# Side-chain changes in a minibinder against a gammaproteobacterial galectin

A phenylalanine, set among valine and leucine side chains, marked the binding site on this target, a galectin from Gammaproteobacteria (possibly one domain of it). Beside this hydrophobic patch ran a strand that paired with the third strand of a 78-residue minibinder.

Target sequence: MTYEFPEELEFFERGFGYSSEYDHDEGQFSFLMDYGTGEKLIFTHSPFGNNSVSVKLFQGAELVFHIYKEQVTSIAFQAWGREQILRVYLDDDSNNFLVYFNPKPRLKYCEPNM

Starting binder: SNRVKLLKAYPTIDKDGLLHLHWEFEIDKKTVTVAQFNEVFDERRAIAKALGKNMEIEFDPNDDGTWSLEIELSEPPN

The predicted pose of the binder on its target:
Amino acid sequence: MTYEFPEELEFFERGFGYSSEYDHDEGQFSFLMDYGTGEKLIFTHSPFGNNSVSVKLFQGAELVFHIYKEQVTSIAFQAWGREQILRVYLDDDSNNFLVYFNPKPRLKYCEPNM
Amino acid sequence: SNRVKLLKAYPTIDKDGLLHLHWEFEIDKKTVTVAQFNEVFDERRAIAKALGKNMEIEFDPNDDGTWSLEIELSEPPN
């Protein structure tokens, strides 16, 4: 069973484009937000594969940050005040993998003590 | 040497009397590497494991072209 996730149109309406990591045949859906400041955010998830999410932040060509999580149970767009987010729900107790993508990229997440 | 600059480190006590540990860093995003991030995380992850706490991370851009990294060691959820 796959998890619930936004359709491609929802990503495009919010300013994402396709990323080079997009691979429909492998069930890997990947979207790029280009901020025009040299910063780029790549959001990749695999609802027909291993139920994973990958978030990368680039400054120019340099990867600054990469978070990978499995056991995704749903993904939703939400608006929190002046910010728009991708909320990633996970099956563990960490709960809140938050990808703020507008107006600026920022991240909030938990590593549970296992 | 100043690519990852520690700004603050402090404890708090929650309403249940339990200890939380906090670190705030300033990150130079033009010069920082994944390895430097991993060193910061590995050190705090070891403390979290020793104390049986979760490690909560927040990563925010600043207006001056740096990033803020906040790490909190907190209680596991029920």

All structures and effects on binding described here came from computation, not experiment. Each candidate was made from, and compared with, the baseline, meaning the best design up to that point. All changes were in the binder.

## M55Q

Binder M55, in the third strand, lay against target E111 and shared a backbone hydrogen bond with it. With M55Q, binding was expected to fall far below the baseline. No reliable complex was modelled, so a need for a nonpolar side chain here was only an inference.

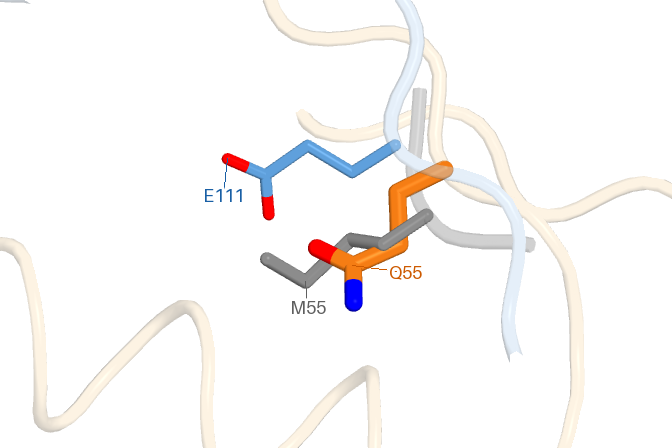
M55Q near target E111, with the old side chain gray, the new one orange and target residues blue. Only one of the repeated predictions is pictured each time, with dashes for its possible hydrogen bonds; the description keeps to bonds found in a majority of the models.

## G52Q/M55R

Binder G52, in a loop, grazed target N113, while M55 paired with target E111. G52Q/M55R appeared to impair predicted binding severely. Again the binder could not be placed with confidence. Losing methionine was the common factor, although replacing a flexible glycine may also have hurt.

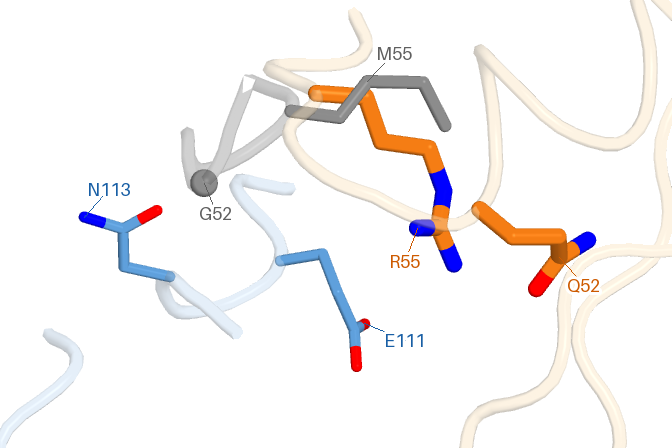
G52Q/M55R near target E111 and N113.

## F59L

Binder F59, in the third strand, touched target L57, V64 and F65 and paired its backbone with target L107. Changing it to leucine tightened the predicted hold, and F59L entered the baseline. Leucine kept the backbone bond and packed against target F65 and L107, while binder W67 reached target V64. A smaller hydrophobic side chain probably fitted this patch more easily.

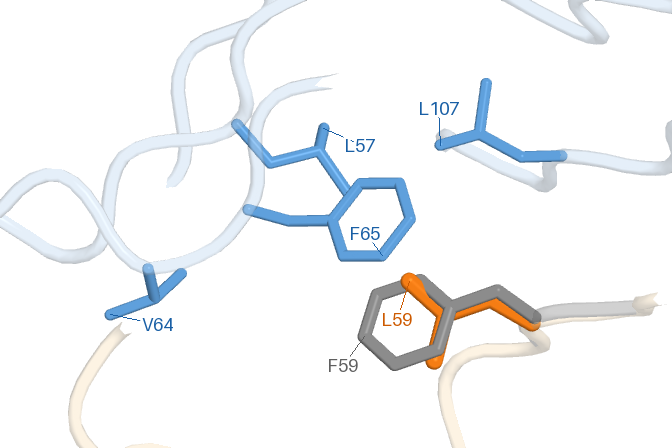
F59L among target L57, V64, F65 and L107.

## K29P

Binder K29, in a loop, formed a salt bridge with target E39 and leaned on target Q59. K29P was a predicted improvement and was kept. Proline gave up the salt bridge but touched target Q59 and V64, and binder P61 left target K104. Nonpolar contact and a stiffer loop may have outweighed the lost charge pair.

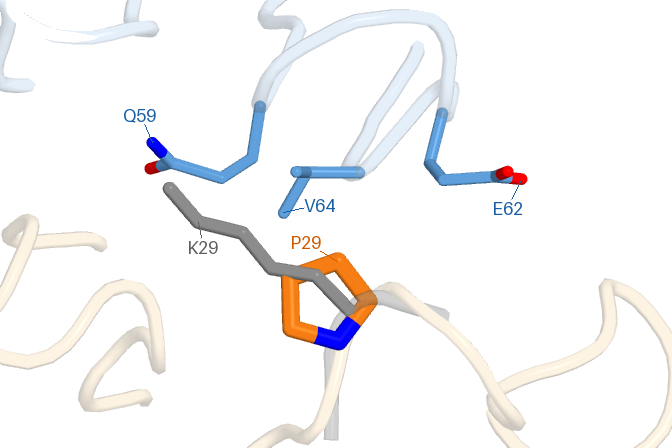
K29P near target Q59, E62 and V64, with the old binder laid onto the new pose.

## I57L/P61S

In the third strand, binder I57 touched target F65 and Y109, and binder P61 touched target E39 and P105. I57L/P61S made no real difference to modelled complex formation and was set aside. Leucine stayed paired with target Y109 but lost F65, while serine kept target P105 and made a backbone hydrogen bond to K104. Small gains and losses may have cancelled.

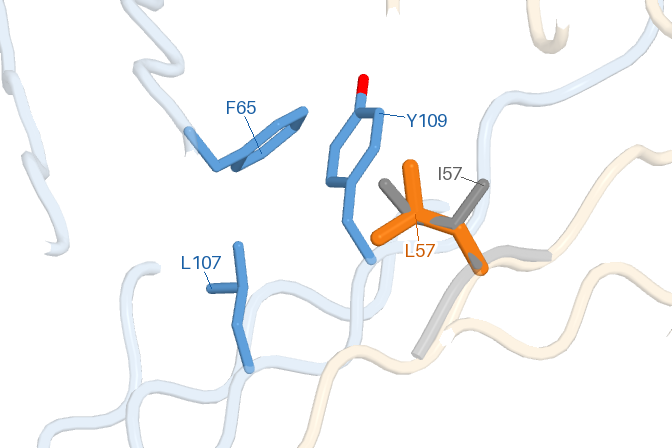
I57L near target F65, L107 and Y109.

## F37V/K49D

In the first helix, binder F37 rested on target V64 and F65, and binder K49 scarcely reached target N113. In F37V/K49D, predicted recognition of the target improved, and both changes were carried forward. Valine only brushed its former partners, aspartate remained marginal, and binder V34 gained target L63. Reduced bulk may have let the helix settle, but the charge reversal could also have contributed.

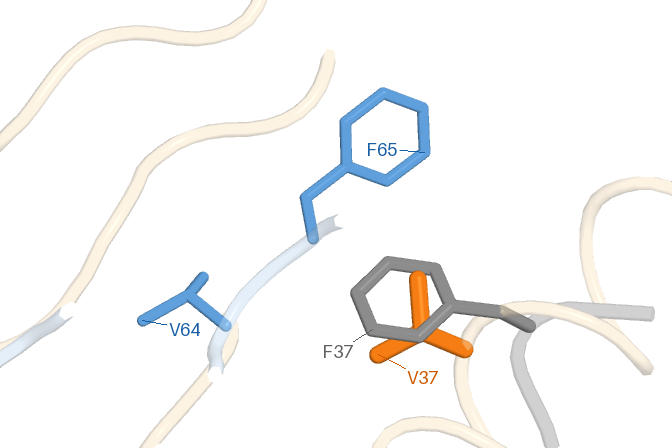
F37V beside target V64 and F65.

## I57T/P61A

Binder I57 paired with target Y109, and binder P61 now lay against target K104 and P105. With I57T/P61A, binding was expected to stay level, so the baseline stood. Threonine, branched like isoleucine, preserved the Y109 contacts. Alanine gained a backbone hydrogen bond with P105, plausibly through the amide hydrogen that proline lacks, while binder M55 lost its packing on target E111.

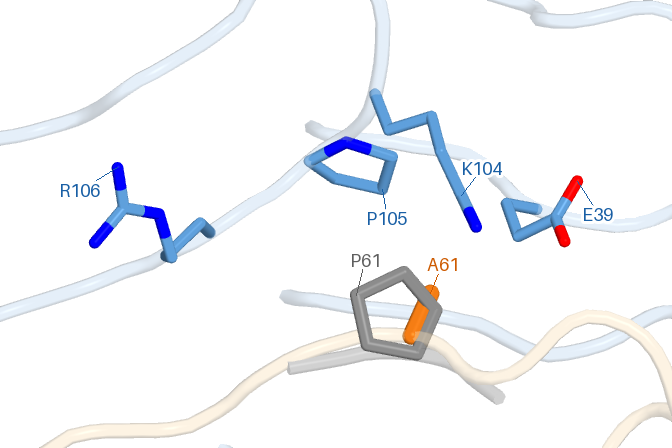
P61A near target E39, K104, P105 and R106.

## V34A

Binder V34, in the first helix, contacted target L63 and V64. V34A appeared to leave predicted binding unchanged and was not kept. Alanine retained only L63, suggesting that the V64 contact from this position mattered little.

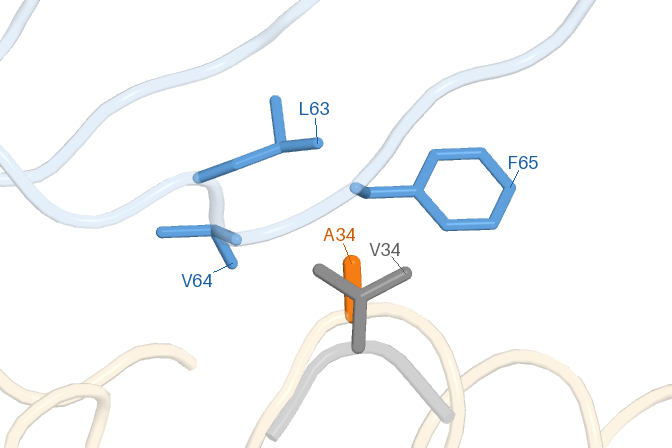
V34A beside target L63, V64 and F65.

## I57Y/D60W

Binder I57 sat against target Y109, and D60, farther along the strand, formed a salt bridge with target R106. The computed hold with I57Y/D60W was tighter, making this the baseline. Tyrosine added target F65, tryptophan lay against R106 without the salt bridge, and binder E58 gained packing on R106. Aromatic rings can suit both phenylalanine and arginine neighbors, so either change could have helped.

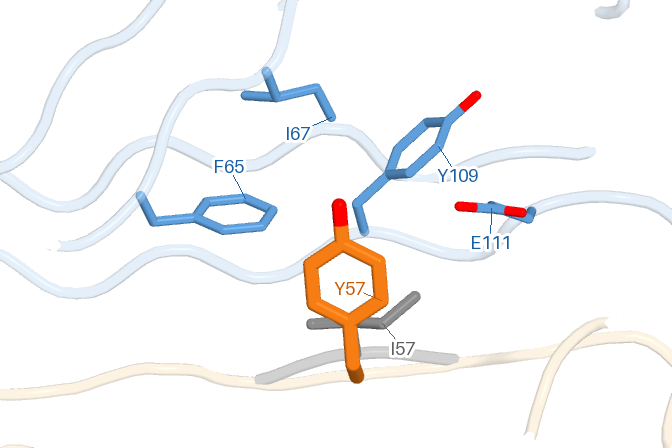
I57Y near target F65, I67, Y109 and E111.

## N54Q/E58W/W60Y

Binder N54 touched target C110 and P112 and hydrogen-bonded to the N113 backbone. Binder E58 touched target K108 and formed a salt bridge with R106, on which binder W60 also rested. Together the changes were a large predicted setback and were dropped. Glutamine kept only C110, tryptophan only K108, and tyrosine stayed on R106. Losing the hydrogen bond and salt bridge was a plausible cause, though no single change could be blamed.

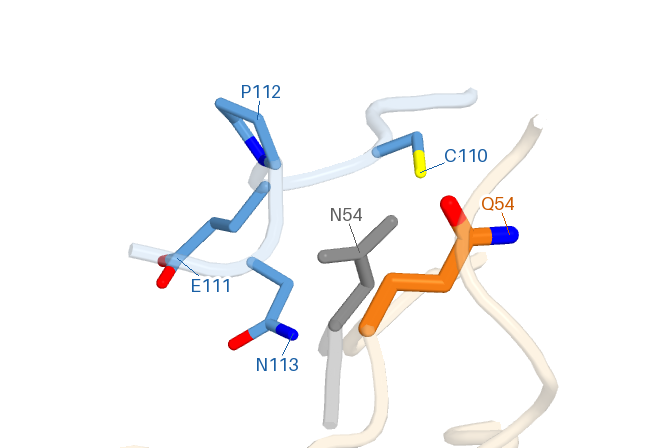
N54Q near target C110, E111, P112 and N113.

## D49K/Y57V/L59I

Binder D49 skimmed target N113, binder Y57 touched target F65 and Y109, and binder L59 touched target L57 and F65. The combination brought neither gain nor loss in modelled complex formation and was not adopted. Lysine stayed peripheral, valine lost F65, and isoleucine added packing on target L107, perhaps in compensation.

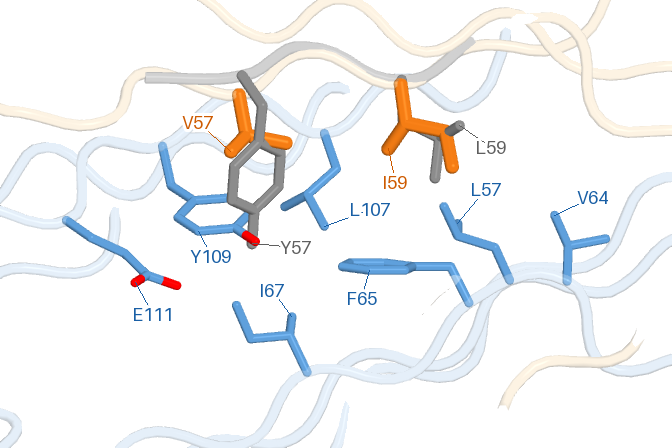
L59I and Y57V among target L57, V64, F65, I67, L107, Y109 and E111.

## G65D

Binder G65, in the fourth strand, hardly met target Q59. In G65D, predicted recognition about equalled that of the baseline, which was retained. Aspartate packed against Q59 and hydrogen-bonded to it, and binder E56 formed a salt bridge with target K108. These polar contacts may only have repaid the cost of displacing water.

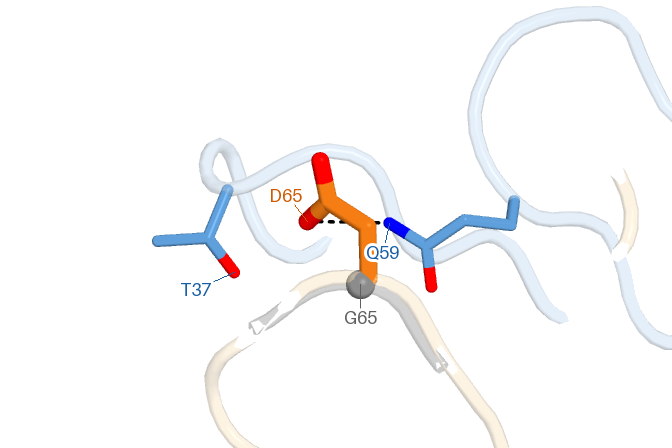
G65D near target T37 and Q59.

## Y57V

Binder Y57 spanned target F65 and Y109. With Y57V alone, binding was expected to decrease, and tyrosine stayed. Valine held the backbone bond and packing at Y109 but no longer reached F65. That loss may have mattered in this setting, even though binder V37 picked up F65.

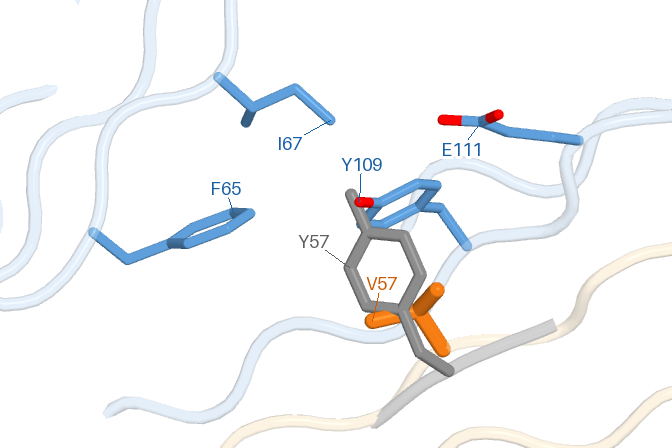
Y57V near target F65, I67, Y109 and E111.

## K53M

Binder K53, in a loop, made only glancing contact with target N113. K53M appeared to have no effect on predicted binding and was left out. Methionine was just as peripheral, which probably explained why removing the charge mattered so little.

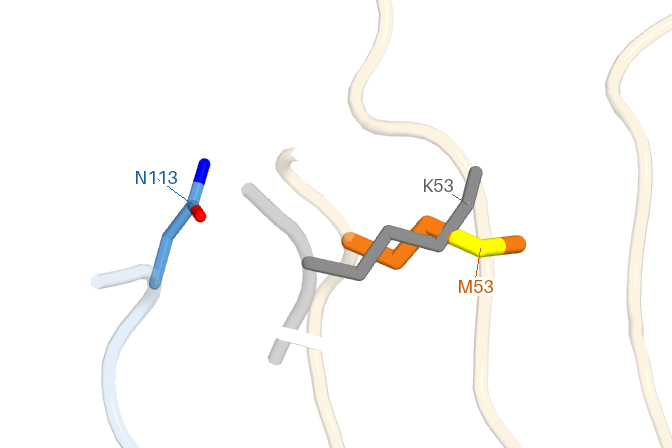
K53M beside target N113.

## Y57H

Histidine replaced binder Y57, whose ring lay against target F65 and Y109. The modelled hold was neither tighter nor looser, leaving the baseline in place. Histidine kept both partners and the backbone bond, suggesting that a smaller ring could do the same job.

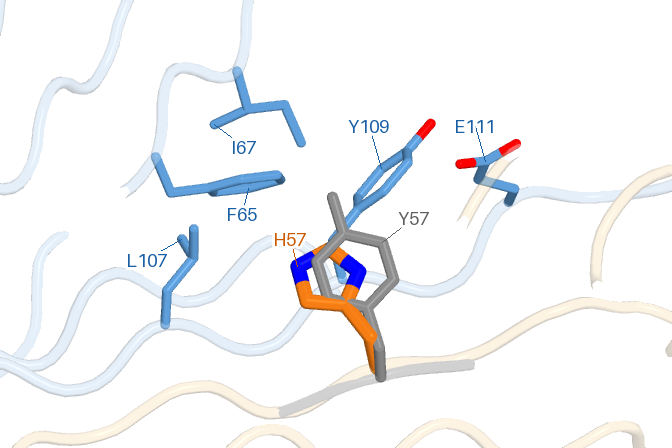
Y57H near target F65, I67, L107, Y109 and E111.

## K53M/Y57V

This candidate changed binder K53, at the fringe near target N113, together with Y57, which touched target F65 and Y109. The pair was predicted to be neutral and was not adopted. Valine again lost F65, and methionine remained marginal. The contacts did not explain why the pair fared better than Y57V alone.

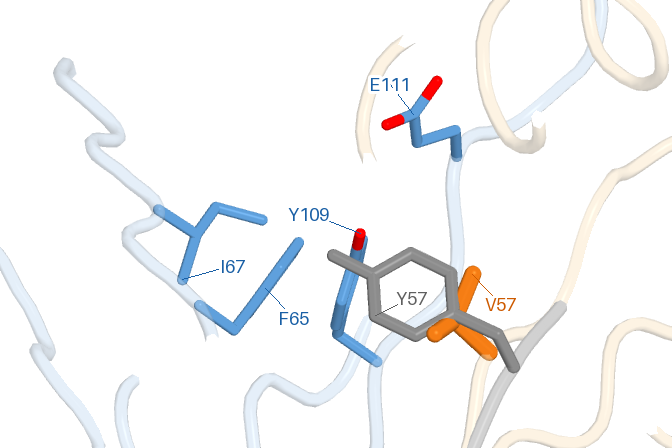
Y57V beside target F65, I67, Y109 and E111.

## K53M/M55L/Y57V

The same pair was joined by a change at binder M55, the partner of target E111. Modelled complex formation was essentially unaltered, and the baseline stood. Leucine preserved the packing and backbone bond at E111, while valine kept only its backbone bond to target Y109. Unlike glutamine, leucine was tolerated, supporting a preference for nonpolar side chains at position 55.

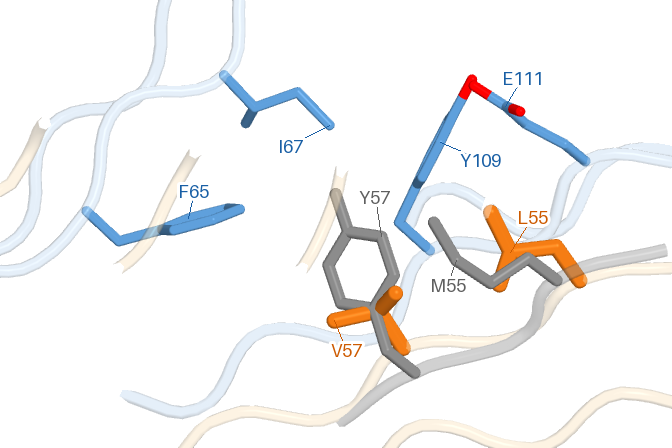
Y57V and M55L near target F65, I67, Y109 and E111.

## N54Y/E56Q

Binder N54 contacted target C110, P112 and the N113 backbone, and binder E56 touched C110. In N54Y/E56Q, predicted recognition matched the baseline, and neither change was kept. Tyrosine lost the hydrogen bond but lay along target C110 through N113, and glutamine added target K108. Broader packing may have made up for the missing bond.

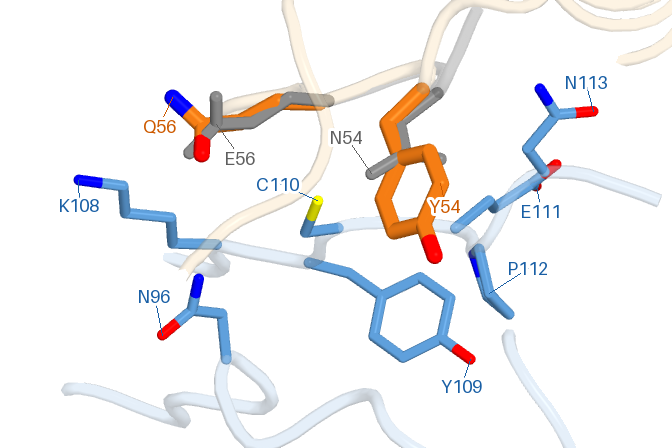
N54Y/E56Q near target N96, K108, Y109, C110, E111, P112 and N113.

## F41I/K53M/Y57V

Binder F41, in the first helix, pressed on target F65. It was changed along with K53, near target N113, and Y57, on target F65 and Y109. Binding was expected to increase, and all three changes were kept. Isoleucine still touched F65, binder V37 joined it there, and binder E56 formed a salt bridge with target K108. Since K53M/Y57V had been neutral, F41I appeared decisive in this background, perhaps by easing crowding around F65.

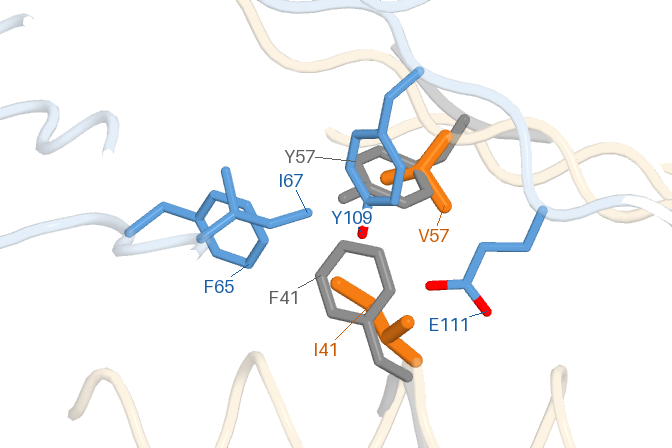
F41I and Y57V near target F65, I67, Y109 and E111.

## K29P/F37V/F41I/K49D/K53M/I57V/F59L/D60W

The last candidate was the best overall, with a confidently modelled interface and predicted binding far better than that of the starting design.

Final binder: SNRVKLLKAYPTIDKDGLLHLHWEFEIDPKTVTVAQVNEVIDERRAIADALGMNMEVELWPNDDGTWSLEIELSEPPN

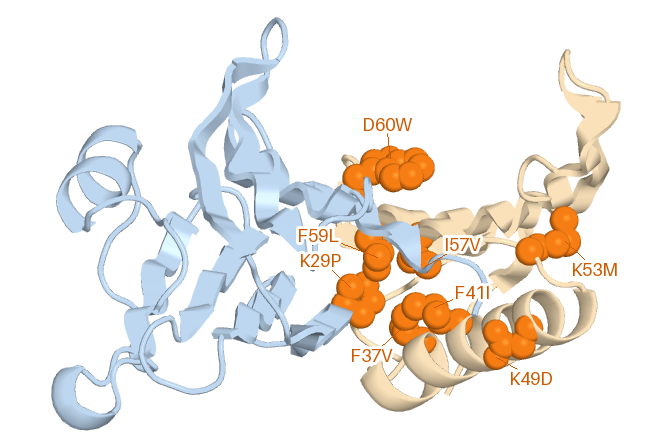
The whole final complex, with the target pale blue, the binder pale orange and side chains that differ from the start as orange spheres.

## What the predictions favored

The predictions favored a binder strand paired through positions 55, 57 and 59 with the backbone of target E111, Y109 and L107. Position 55 suited methionine or leucine, and position 59 preferred leucine to phenylalanine. Position 57 accepted rings or branched side chains, although the cost of valine depended on the accompanying changes.

Around target V64 and F65, the better designs carried moderate aliphatic side chains at binder positions 37, 41 and 59, with proline at 29. Along the strand, binder E58 and W60 met target R106, binder E56 met target K108, and binder N54 bonded to target N113. From the helix, binder R45 formed a salt bridge with target E111.

The predictions argued against polar or charged residues at position 55 and against the combined N54Q/E58W/W60Y change. Extra polar contacts at the rim brought no computed benefit, whereas a well-fitted nonpolar surface around target F65 repeatedly accompanied improvement.